Target, a TnsA endonuclease N-terminal domain-containing protein from Burkholderiaceae: MHLRLLRGRPILKWPIVLPPHDPQGISSAGEFRCWKKACASKLGIAGAYFSRKAGGRTWCHSHLEEKLLRFFDMCPFVVEIRTQYPSLDFEKFERYLMSGKRLPRSSIMTIDFMLTLQIPGCPFRVYHAVSGKPAALLDEPDVESRHMREARDNSTWGCSHEIMTEFDVTPVEHINHRRLLSYMLHTINIEDYVLPAAELARALLATTAKGTLNRVLTMVGKRHGWEQRTAYKIFGIAHFLGYLRWNHFYEVHRDKPMMLLK

Starting nanobody, numbered sequentially along its chain: EVQLVESGGGLVQAGGSLRLSCAASGFTFLPIMMDWYRQAPGKQRVVVASIRIDGKAVYSNSVKGRFTISRDNAKNTVYLQMNSLKPEDTAVYYCAATTIGTERPSYETYWGQGTQVTVSS

The predicted pose of the binder on its target:
Amino acid sequence: MHLRLLRGRPILKWPIVLPPHDPQGISSAGEFRCWKKACASKLGIAGAYFSRKAGGRTWCHSHLEEKLLRFFDMCPFVVEIRTQYPSLDFEKFERYLMSGKRLPRSSIMTIDFMLTLQIPGCPFRVYHAVSGKPAALLDEPDVESRHMREARDNSTWGCSHEIMTEFDVTPVEHINHRRLLSYMLHTINIEDYVLPAAELARALLATTAKGTLNRVLTMVGKRHGWEQRTAYKIFGIAHFLGYLRWNHFYEVHRDKPMMLLK
Amino acid sequence: EVQLVESGGGLVQAGGSLRLSCAASGFTFLPIMMDWYRQAPGKQRVVVASIRIDGKAVYSNSVKGRFTISRDNAKNTVYLQMNSLKPEDTAVYYCAATTIGTERPSYETYWGQGTQVTVSS
Repeated sequence: MHLRLLRGRPILKWPIVLPPHDPQGISSAGEFRCWKKACASKLGIAGAYFSRKAGGRTWCHSHLEEKLLRFFDMCPFVVEIRTQYPSLDFEKFERYLMSGKRLPRSSIMTIDFMLTLQIPGCPFRVYHAVSGKPAALLDEPDVESRHMREARDNSTWGCSHEIMTEFDVTPVEHINHRRLLSYMLHTINIEDYVLPAAELARALLATTAKGTLNRVLTMVGKRHGWEQRTAYKIFGIAHFLGYLRWNHFYEVHRDKPMMLLK
Repeated sequence: EVQLVESGGGLVQAGGSLRLSCAASGFTFLPIMMDWYRQAPGKQRVVVASIRIDGKAVYSNSVKGRFTISRDNAKNTVYLQMNSLKPEDTAVYYCAATTIGTERPSYETYWGQGTQVTVSS
């Protein structure tokens, strides 16, 4: 499965209700602790990031992981994000156990992202693992071997697996994701804005107003009794929930045209 | 604190049956695997059966077809149904549980205190 090839126009139902654990017994995002903290990484750009779908603070070990995290946060198919998810080779573990041996602790690996998806027409949520790799490394034998093993192991419990590269999120799209998320950053209760987000989306898709994003958004917001800051917040939330989709060939910027997909 | 409490051991005649239980509590994550081991007098502790969180089980050759491991994830309890018992099954039976570490990339294995099973001829 490829996340970017999924069809449909999902609307994220907020708040997200998650089971306490996944089928592998790993806690859902609210209780999940990423045990490979960024401060332990000596490679790439590392840091802590806020993600509502990750239940708060989570860790990325590279710029590519940050780009993917922001994409997943803005993707309405994604309902839960867990970073640095444990990769367990149960067959190897069992083999060592039955031989009276202990599997070395260094044999436990992590997958960059474990996603929970809600796909239109699917009656249940699905798990989808994503590994971020620079495109230049995809041909290396150890990268391909690890991917095939992880995909096989994940398939035993119905989890799909995908590699994503820097080409899966363009620089413009990454800027847009960051801006849209920044508009909603300080929102305490997203549930208070679900109906306003749906109404803003309806109004923006129906309007014939011309001009910059700022002019159009401010005018439509004022018609609904919203201050400019509130209109931007609701605009960010409308994208987060999937009521609006932006054409990421163009930059989200107050002084540039409104570029929504119909 | 993590606790594993075995029960169901006892004395039984050859050919008989026993059902062992192990209740687990205090885990941050559900155990990814739960196991039964046994240790006969003067011998090393060896694995008898193991069950994954998804219910897939593996058995030692000495117990295949006679013993059945199962688990109830809602109760965090593992069971060992022992049928067609033989005198060589006499041992202290230990429950073990393996979970993911909470602070570093590792796993931890926890042990119960054991329950005696004695099979008379």

All structures and binding outcomes here were computed, not measured.

## Step 1

Against the starting design, Phe29Ser in CDR1 and Glu103Gly in CDR3 were predicted to leave binding about unchanged. Position 29 traded packing on target Ser27 for a hydrogen bond to the backbone of target Gly25, while position 103 stayed peripheral. Binder Thr109 gained a hydrogen bond to target Arg102, but CDR3 lost some packing. Gains and losses may have cancelled, and the starting design remained the incumbent.

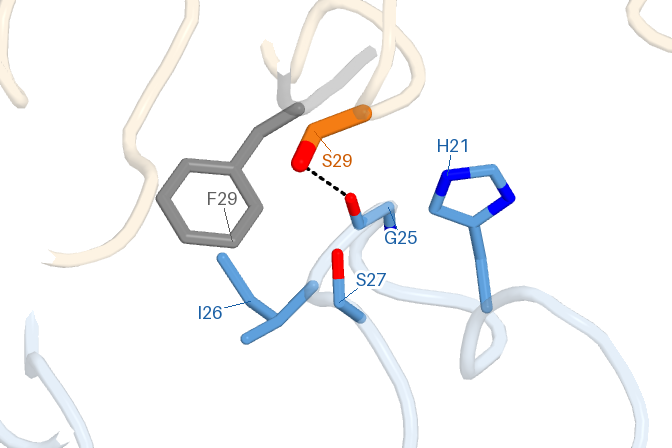
Phe29Ser near target Gly25 and Ser27, with the old side chain gray, the new one orange and target residues blue. Dashes in these pictures mark polar contacts in a single prediction; some don't hold up in repeat predictions, and the text doesn't count them.

## Step 2

With Pro105Phe installed in CDR3, the nanobody was predicted to be a far inferior binder. The proline had rested against target Trp35, and the discarded variant could not be placed reliably. Phenylalanine may have crowded this site, or the loop may have needed proline's rigidity.

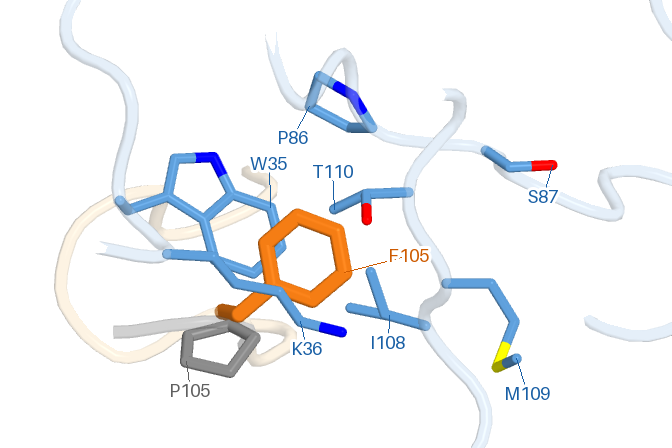
Pro105Phe overlaid on the earlier pose, near target Trp35, Pro86 and Ile108.

## Step 3

Thr98Met and Arg104Ile, both in CDR3, yielded a looser predicted binder and were dropped. Binder Thr98 had contacted target Phe93, and binder Arg104 had lain near the like charge of target Arg105. Any relief of that repulsion was apparently outweighed, but no dependable pose emerged to show how.

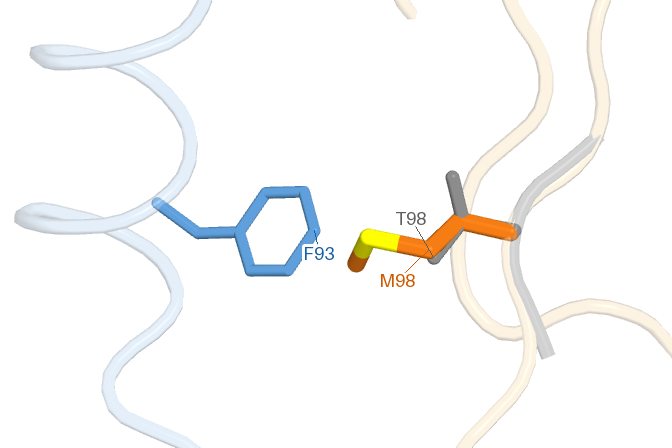
Thr98Met overlaid on the earlier pose, beside target Phe93.

## Step 4

Predicted affinity after Ile100Val and Tyr107Asp in CDR3 stood far below that of the incumbent. Binder Ile100 had packed against target Ile26, Trp35 and Pro86. Binder Tyr107 had lain against target Phe93, Arg102, Leu103 and Ile108, hydrogen bonding to the Leu103 backbone. The variant had no reliable pose and was rejected. Placing a charge in the tyrosine's largely hydrophobic site was a plausible cause, though the smaller valine may have contributed.

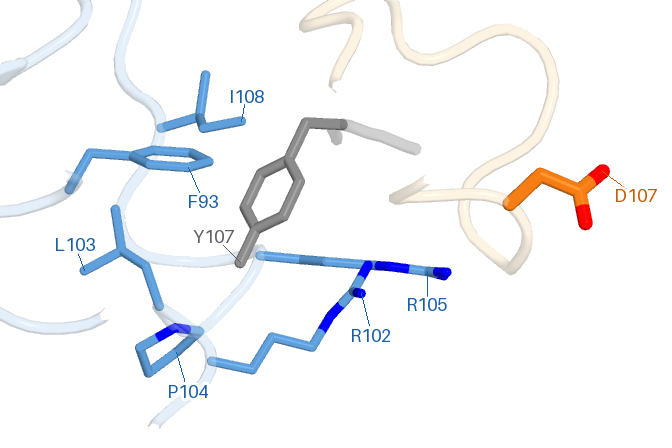
Tyr107Asp overlaid on the earlier pose, among target Phe93, Arg102, Leu103 and Ile108.

## Step 5

Against the incumbent, Tyr59Val in CDR2 and Tyr107Glu in CDR3 were predicted to make a much poorer binder. Binder Tyr59 had only grazed target Met98, so losing the well-packed Tyr107 was the likelier cause. Despite nearby target arginines, this second acidic variant also lacked a convincing pose and was dropped.

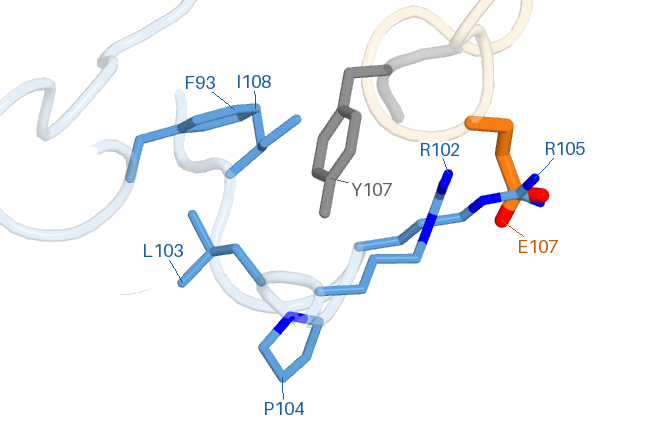
Tyr107Glu overlaid on the earlier pose, near target Phe93, Arg102 and Arg105.

## Step 6

With Ile100Leu, Gly101Leu and Thr102Ala installed in CDR3, the nanobody was predicted to be a superior binder and became the incumbent. Local contacts did not explain this: Leu100 kept its packing only on target Ile26, Leu101 had no steady partner, and Ala102 merely brushed target Arg33.

Elsewhere, binder Phe29 and Asp54 gained packing on target Gly25 and Thr156, respectively, and the binder Tyr107 backbone bonded to target Arg105, although binder Leu30 lost target His21. Replacing a flexible glycine may have reseated the loop, but no substitution was tested alone.

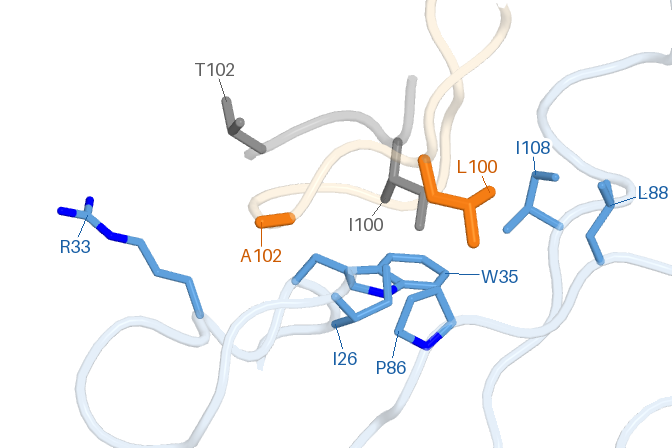
Ile100Leu and Thr102Ala near target Ile26, Arg33, Trp35 and Pro86.

## Step 7

Leu30Val, Asp54Ile and Tyr107Met, one in each CDR, yielded a looser predicted binder and were not kept. Position 30 stayed marginal, and position 54 still touched target Thr156. Methionine retained target Phe93 and Ile108 but lost the tyrosine's packing on target Arg102, Leu103 and Arg105, along with its hydrogen bonds. The salt bridge from binder Arg52 to target Glu94 also disappeared. A flexible hydrophobic chain seemed to replace tyrosine only in part.

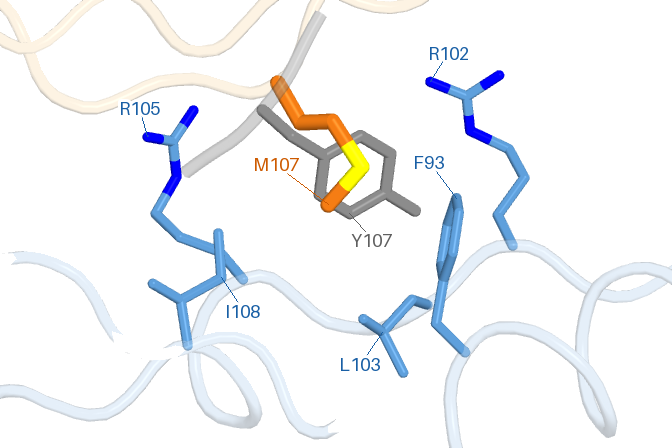
Tyr107Met among target Phe93, Leu103, Arg105 and Ile108.

## Step 8

Computed affinity after Tyr107Ala in CDR3 fell far below that of the incumbent, which was retained. Alanine scarcely reached target Leu103 and Ile108, and the position's hydrogen bonds vanished. In CDR2, Arg52 lost its salt bridge and Val58 its packing on target Met98. This single substitution isolated the tyrosine's importance and suggested that it steadied the wider interface.

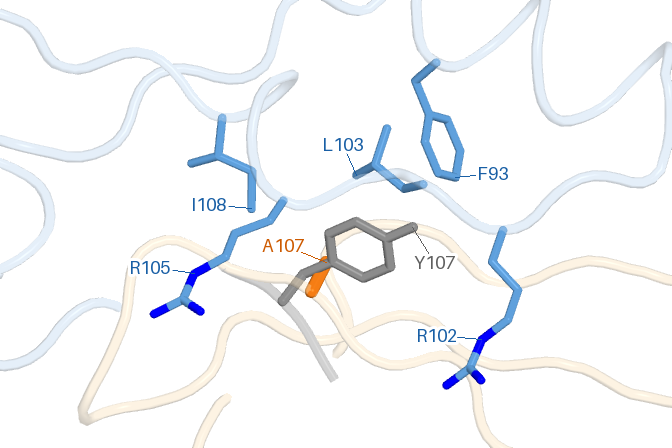
Tyr107Ala near target Phe93, Leu103 and Ile108.

## Step 9

Ser50Tyr and Arg52Leu in CDR2, with Leu100Met in CDR3, were predicted to leave a much poorer binder than the incumbent. Binder Ser50 had skimmed target Leu97 and Met98, and binder Leu100 had contacted target Ile26. Binder Arg52 had packed on target Phe90 and paired with target Glu94. The rejected variant could not be placed with confidence, so the lost charge and crowding by tyrosine were only possible explanations.

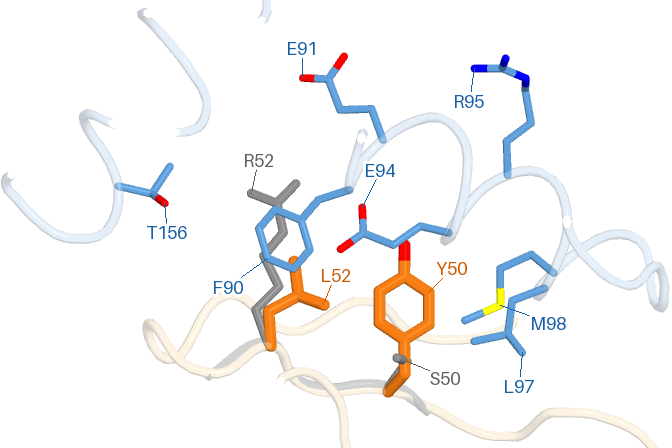
Ser50Tyr and Arg52Leu overlaid on the earlier pose, near target Phe90, Glu94, Leu97 and Met98.

## Step 10

With Arg52Asn alone installed in CDR2, the modelled binder proved far inferior. No trustworthy pose emerged, and arginine stayed. Short, neutral asparagine could not form the salt bridge to target Glu94 and probably offered less surface to Phe90 on the same target helix.

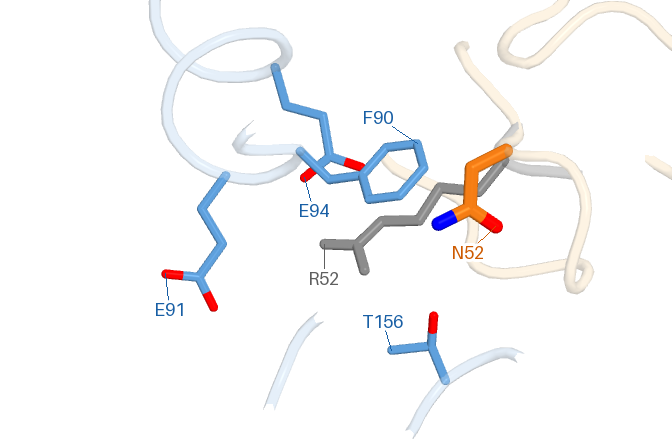
Arg52Asn overlaid on the earlier pose, beside target Phe90 and Glu94.

## Step 11

Phe29Tyr and Ile32Asn in CDR1, with Ser106Lys in CDR3, yielded a far looser predicted binder and were discarded. Binder Phe29 had lain along target His21 and Gly25 to Ser27, binder Ile32 had covered target Leu88 and Phe90, and binder Ser106 had hydrogen bonded to target Arg105. Asparagine on a hydrophobic patch and lysine beside an arginine were both plausible liabilities, but the pose was uncertain and the effects inseparable.

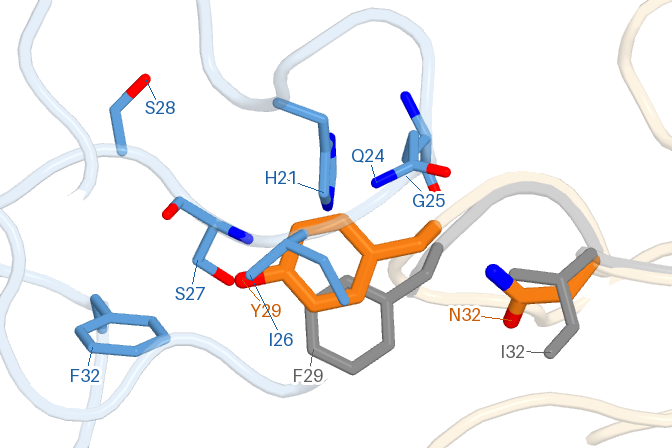
Phe29Tyr and Ile32Asn overlaid on the earlier pose, near target His21, Gly25, Ile26 and Ser27.

## Step 12

Predicted affinity after Arg52Phe in CDR2 and Glu103Asp in CDR3 stood far below that of the incumbent, and neither was kept. The variant's placement was unreliable. Binder Glu103 had only brushed target Trp35, so the loss of arginine's pairing with target Glu94 was the likelier cause, consistent with the other replacements at 52.

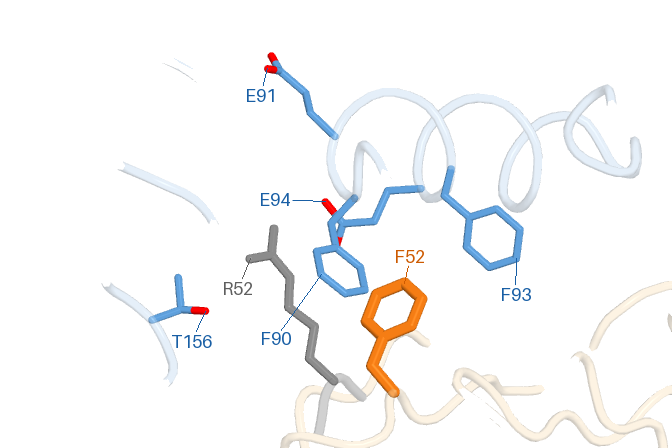
Arg52Phe near target Phe90, Phe93 and Glu94.

## Step 13

Against the incumbent, Thr99Ile and Ala102Thr in CDR3 were predicted to make a better binder, and both were carried forward. Ile99 had no steady target contact. Thr102 packed on target Phe32 and Pro86, hydrogen bonded to the backbone of target Arg33, and paired backbone to backbone with target Trp35. Binder Glu103 added a backbone bond to target Arg33, while binder Met33 and Leu100 gained target Leu88.

The starting design also had Thr102, but there it hardly reached the target. The substitutions at 99 to 101 may therefore have positioned the loop to use threonine's methyl and hydroxyl groups.

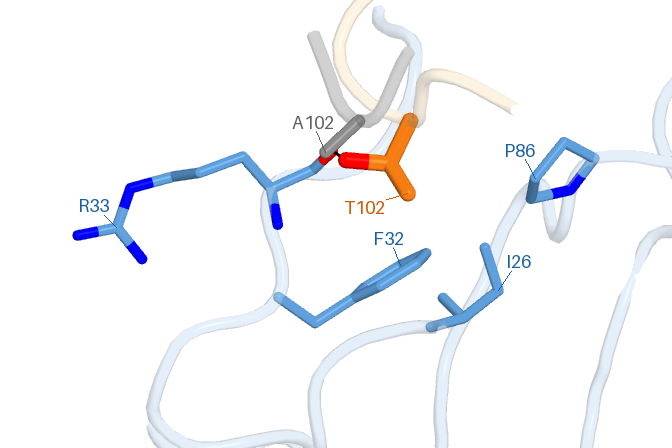
Ala102Thr among target Ile26, Phe32, Arg33 and Pro86.

## Step 14

With Phe29Trp installed in CDR1, the nanobody was predicted to be a far inferior binder and was set aside. Phenylalanine had rested on target His21 and Gly25, whereas tryptophan lay against target Ile26, Phe32 and Pro86. Binder Thr102 lost target Pro86, binder Met33 lost target Leu88, and the Arg52 salt bridge broke. The larger ring apparently competed with CDR3 for one patch and shifted the binder.

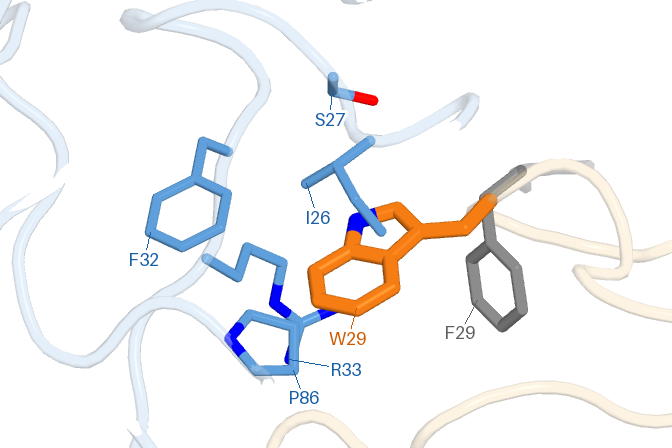
Phe29Trp near target Ile26, Phe32 and Pro86, with the old binder overlaid on the new pose.

## Step 15

Phe29Ser, applied alone in CDR1, yielded a tighter predicted binder and became the incumbent. Serine only grazed target His21, Gly25 and Ser27, but neighbouring binder Leu30 gained packing and a backbone-to-backbone hydrogen bond with target Gly25. Removing the ring probably let the two main chains approach. The neutral result in step 1 may have reflected the accompanying Glu103Gly or the earlier CDR3 sequence.

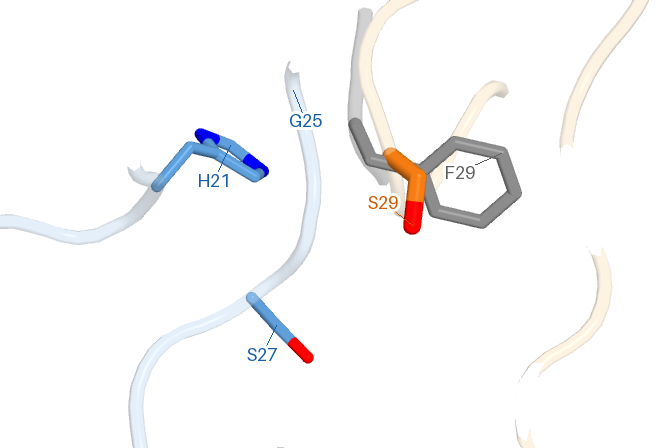
Phe29Ser near target His21, Gly25 and Ser27, with the old binder overlaid on the new pose.

## Step 16

Computed affinity after Leu100Ile and Ser106Asp in CDR3 stood below that of the incumbent, and both were dropped. Asp106 replaced a hydrogen bond to target Arg105 with a salt bridge, but binder Tyr107 lost its backbone bond to that arginine while gaining packing on target Phe93. Position 100 no longer reached target Ile108, and binder Met33 and Tyr37 lost target Leu88 and Leu97, respectively. These losses apparently outweighed the new charge pair.

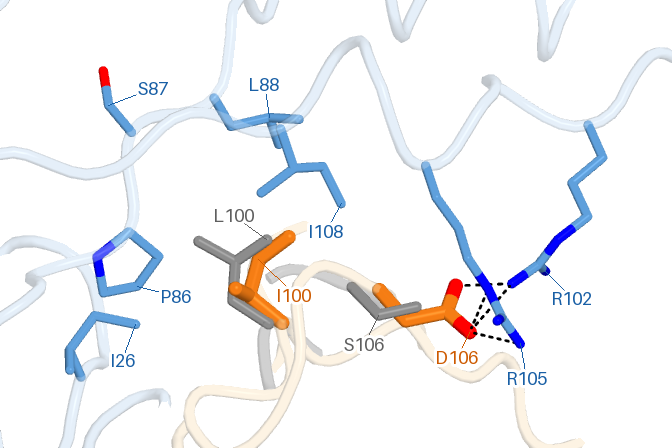
Leu100Ile and Ser106Asp near target Ile26, Leu88, Arg105 and Ile108.

## Final design

The best design came from step 15 and was predicted to bind far better than the start. It carried Phe29Ser, Thr99Ile, Ile100Leu and Gly101Leu, with position 102 restored to threonine.

Final sequence: EVQLVESGGGLVQAGGSLRLSCAASGFTSLPIMMDWYRQAPGKQRVVVASIRIDGKAVYSNSVKGRFTISRDNAKNTVYLQMNSLKPEDTAVYYCAATILLTERPSYETYWGQGTQVTVSS

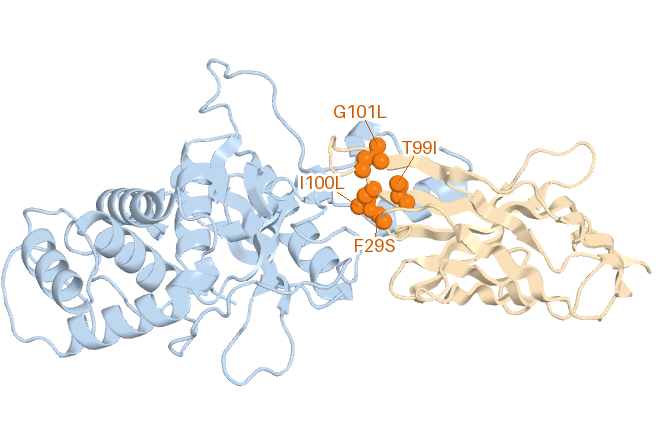
The final complex, with the target pale blue, the binder pale orange and side chains that differ from the start as orange spheres.

## What the target wanted

The predictions favored tyrosine at binder position 107, combining ring packing on target Leu103, Arg105 and Ile108 with a hydrogen bond to the target backbone. They also favored arginine at 52, long enough to lie on target Phe90 and charged to pair with target Glu94. Binder Ile32, Met33 and Val58, with framework Tyr37 and Val47, covered the largely hydrophobic surface from target Leu88 to Met98, though none was tested alone.

Elsewhere in CDR3, the favored combination had leucine at 100 among target Ile26, Pro86, Leu88 and Ile108, flanked by Ile99 and Leu101, which probably shaped the loop. It placed threonine at 102 against the backbone of target Arg33 and Trp35, proline at 105 on that tryptophan, and serine at 106 beside target Arg105. In CDR1, a small serine at 29 appeared to permit backbone pairing with target Gly25.

The predictions disfavored tryptophan at 29, phenylalanine at 105 and every variant that replaced Arg52 or Tyr107. They also argued against gaining a salt bridge at the cost of established packing and backbone hydrogen bonds.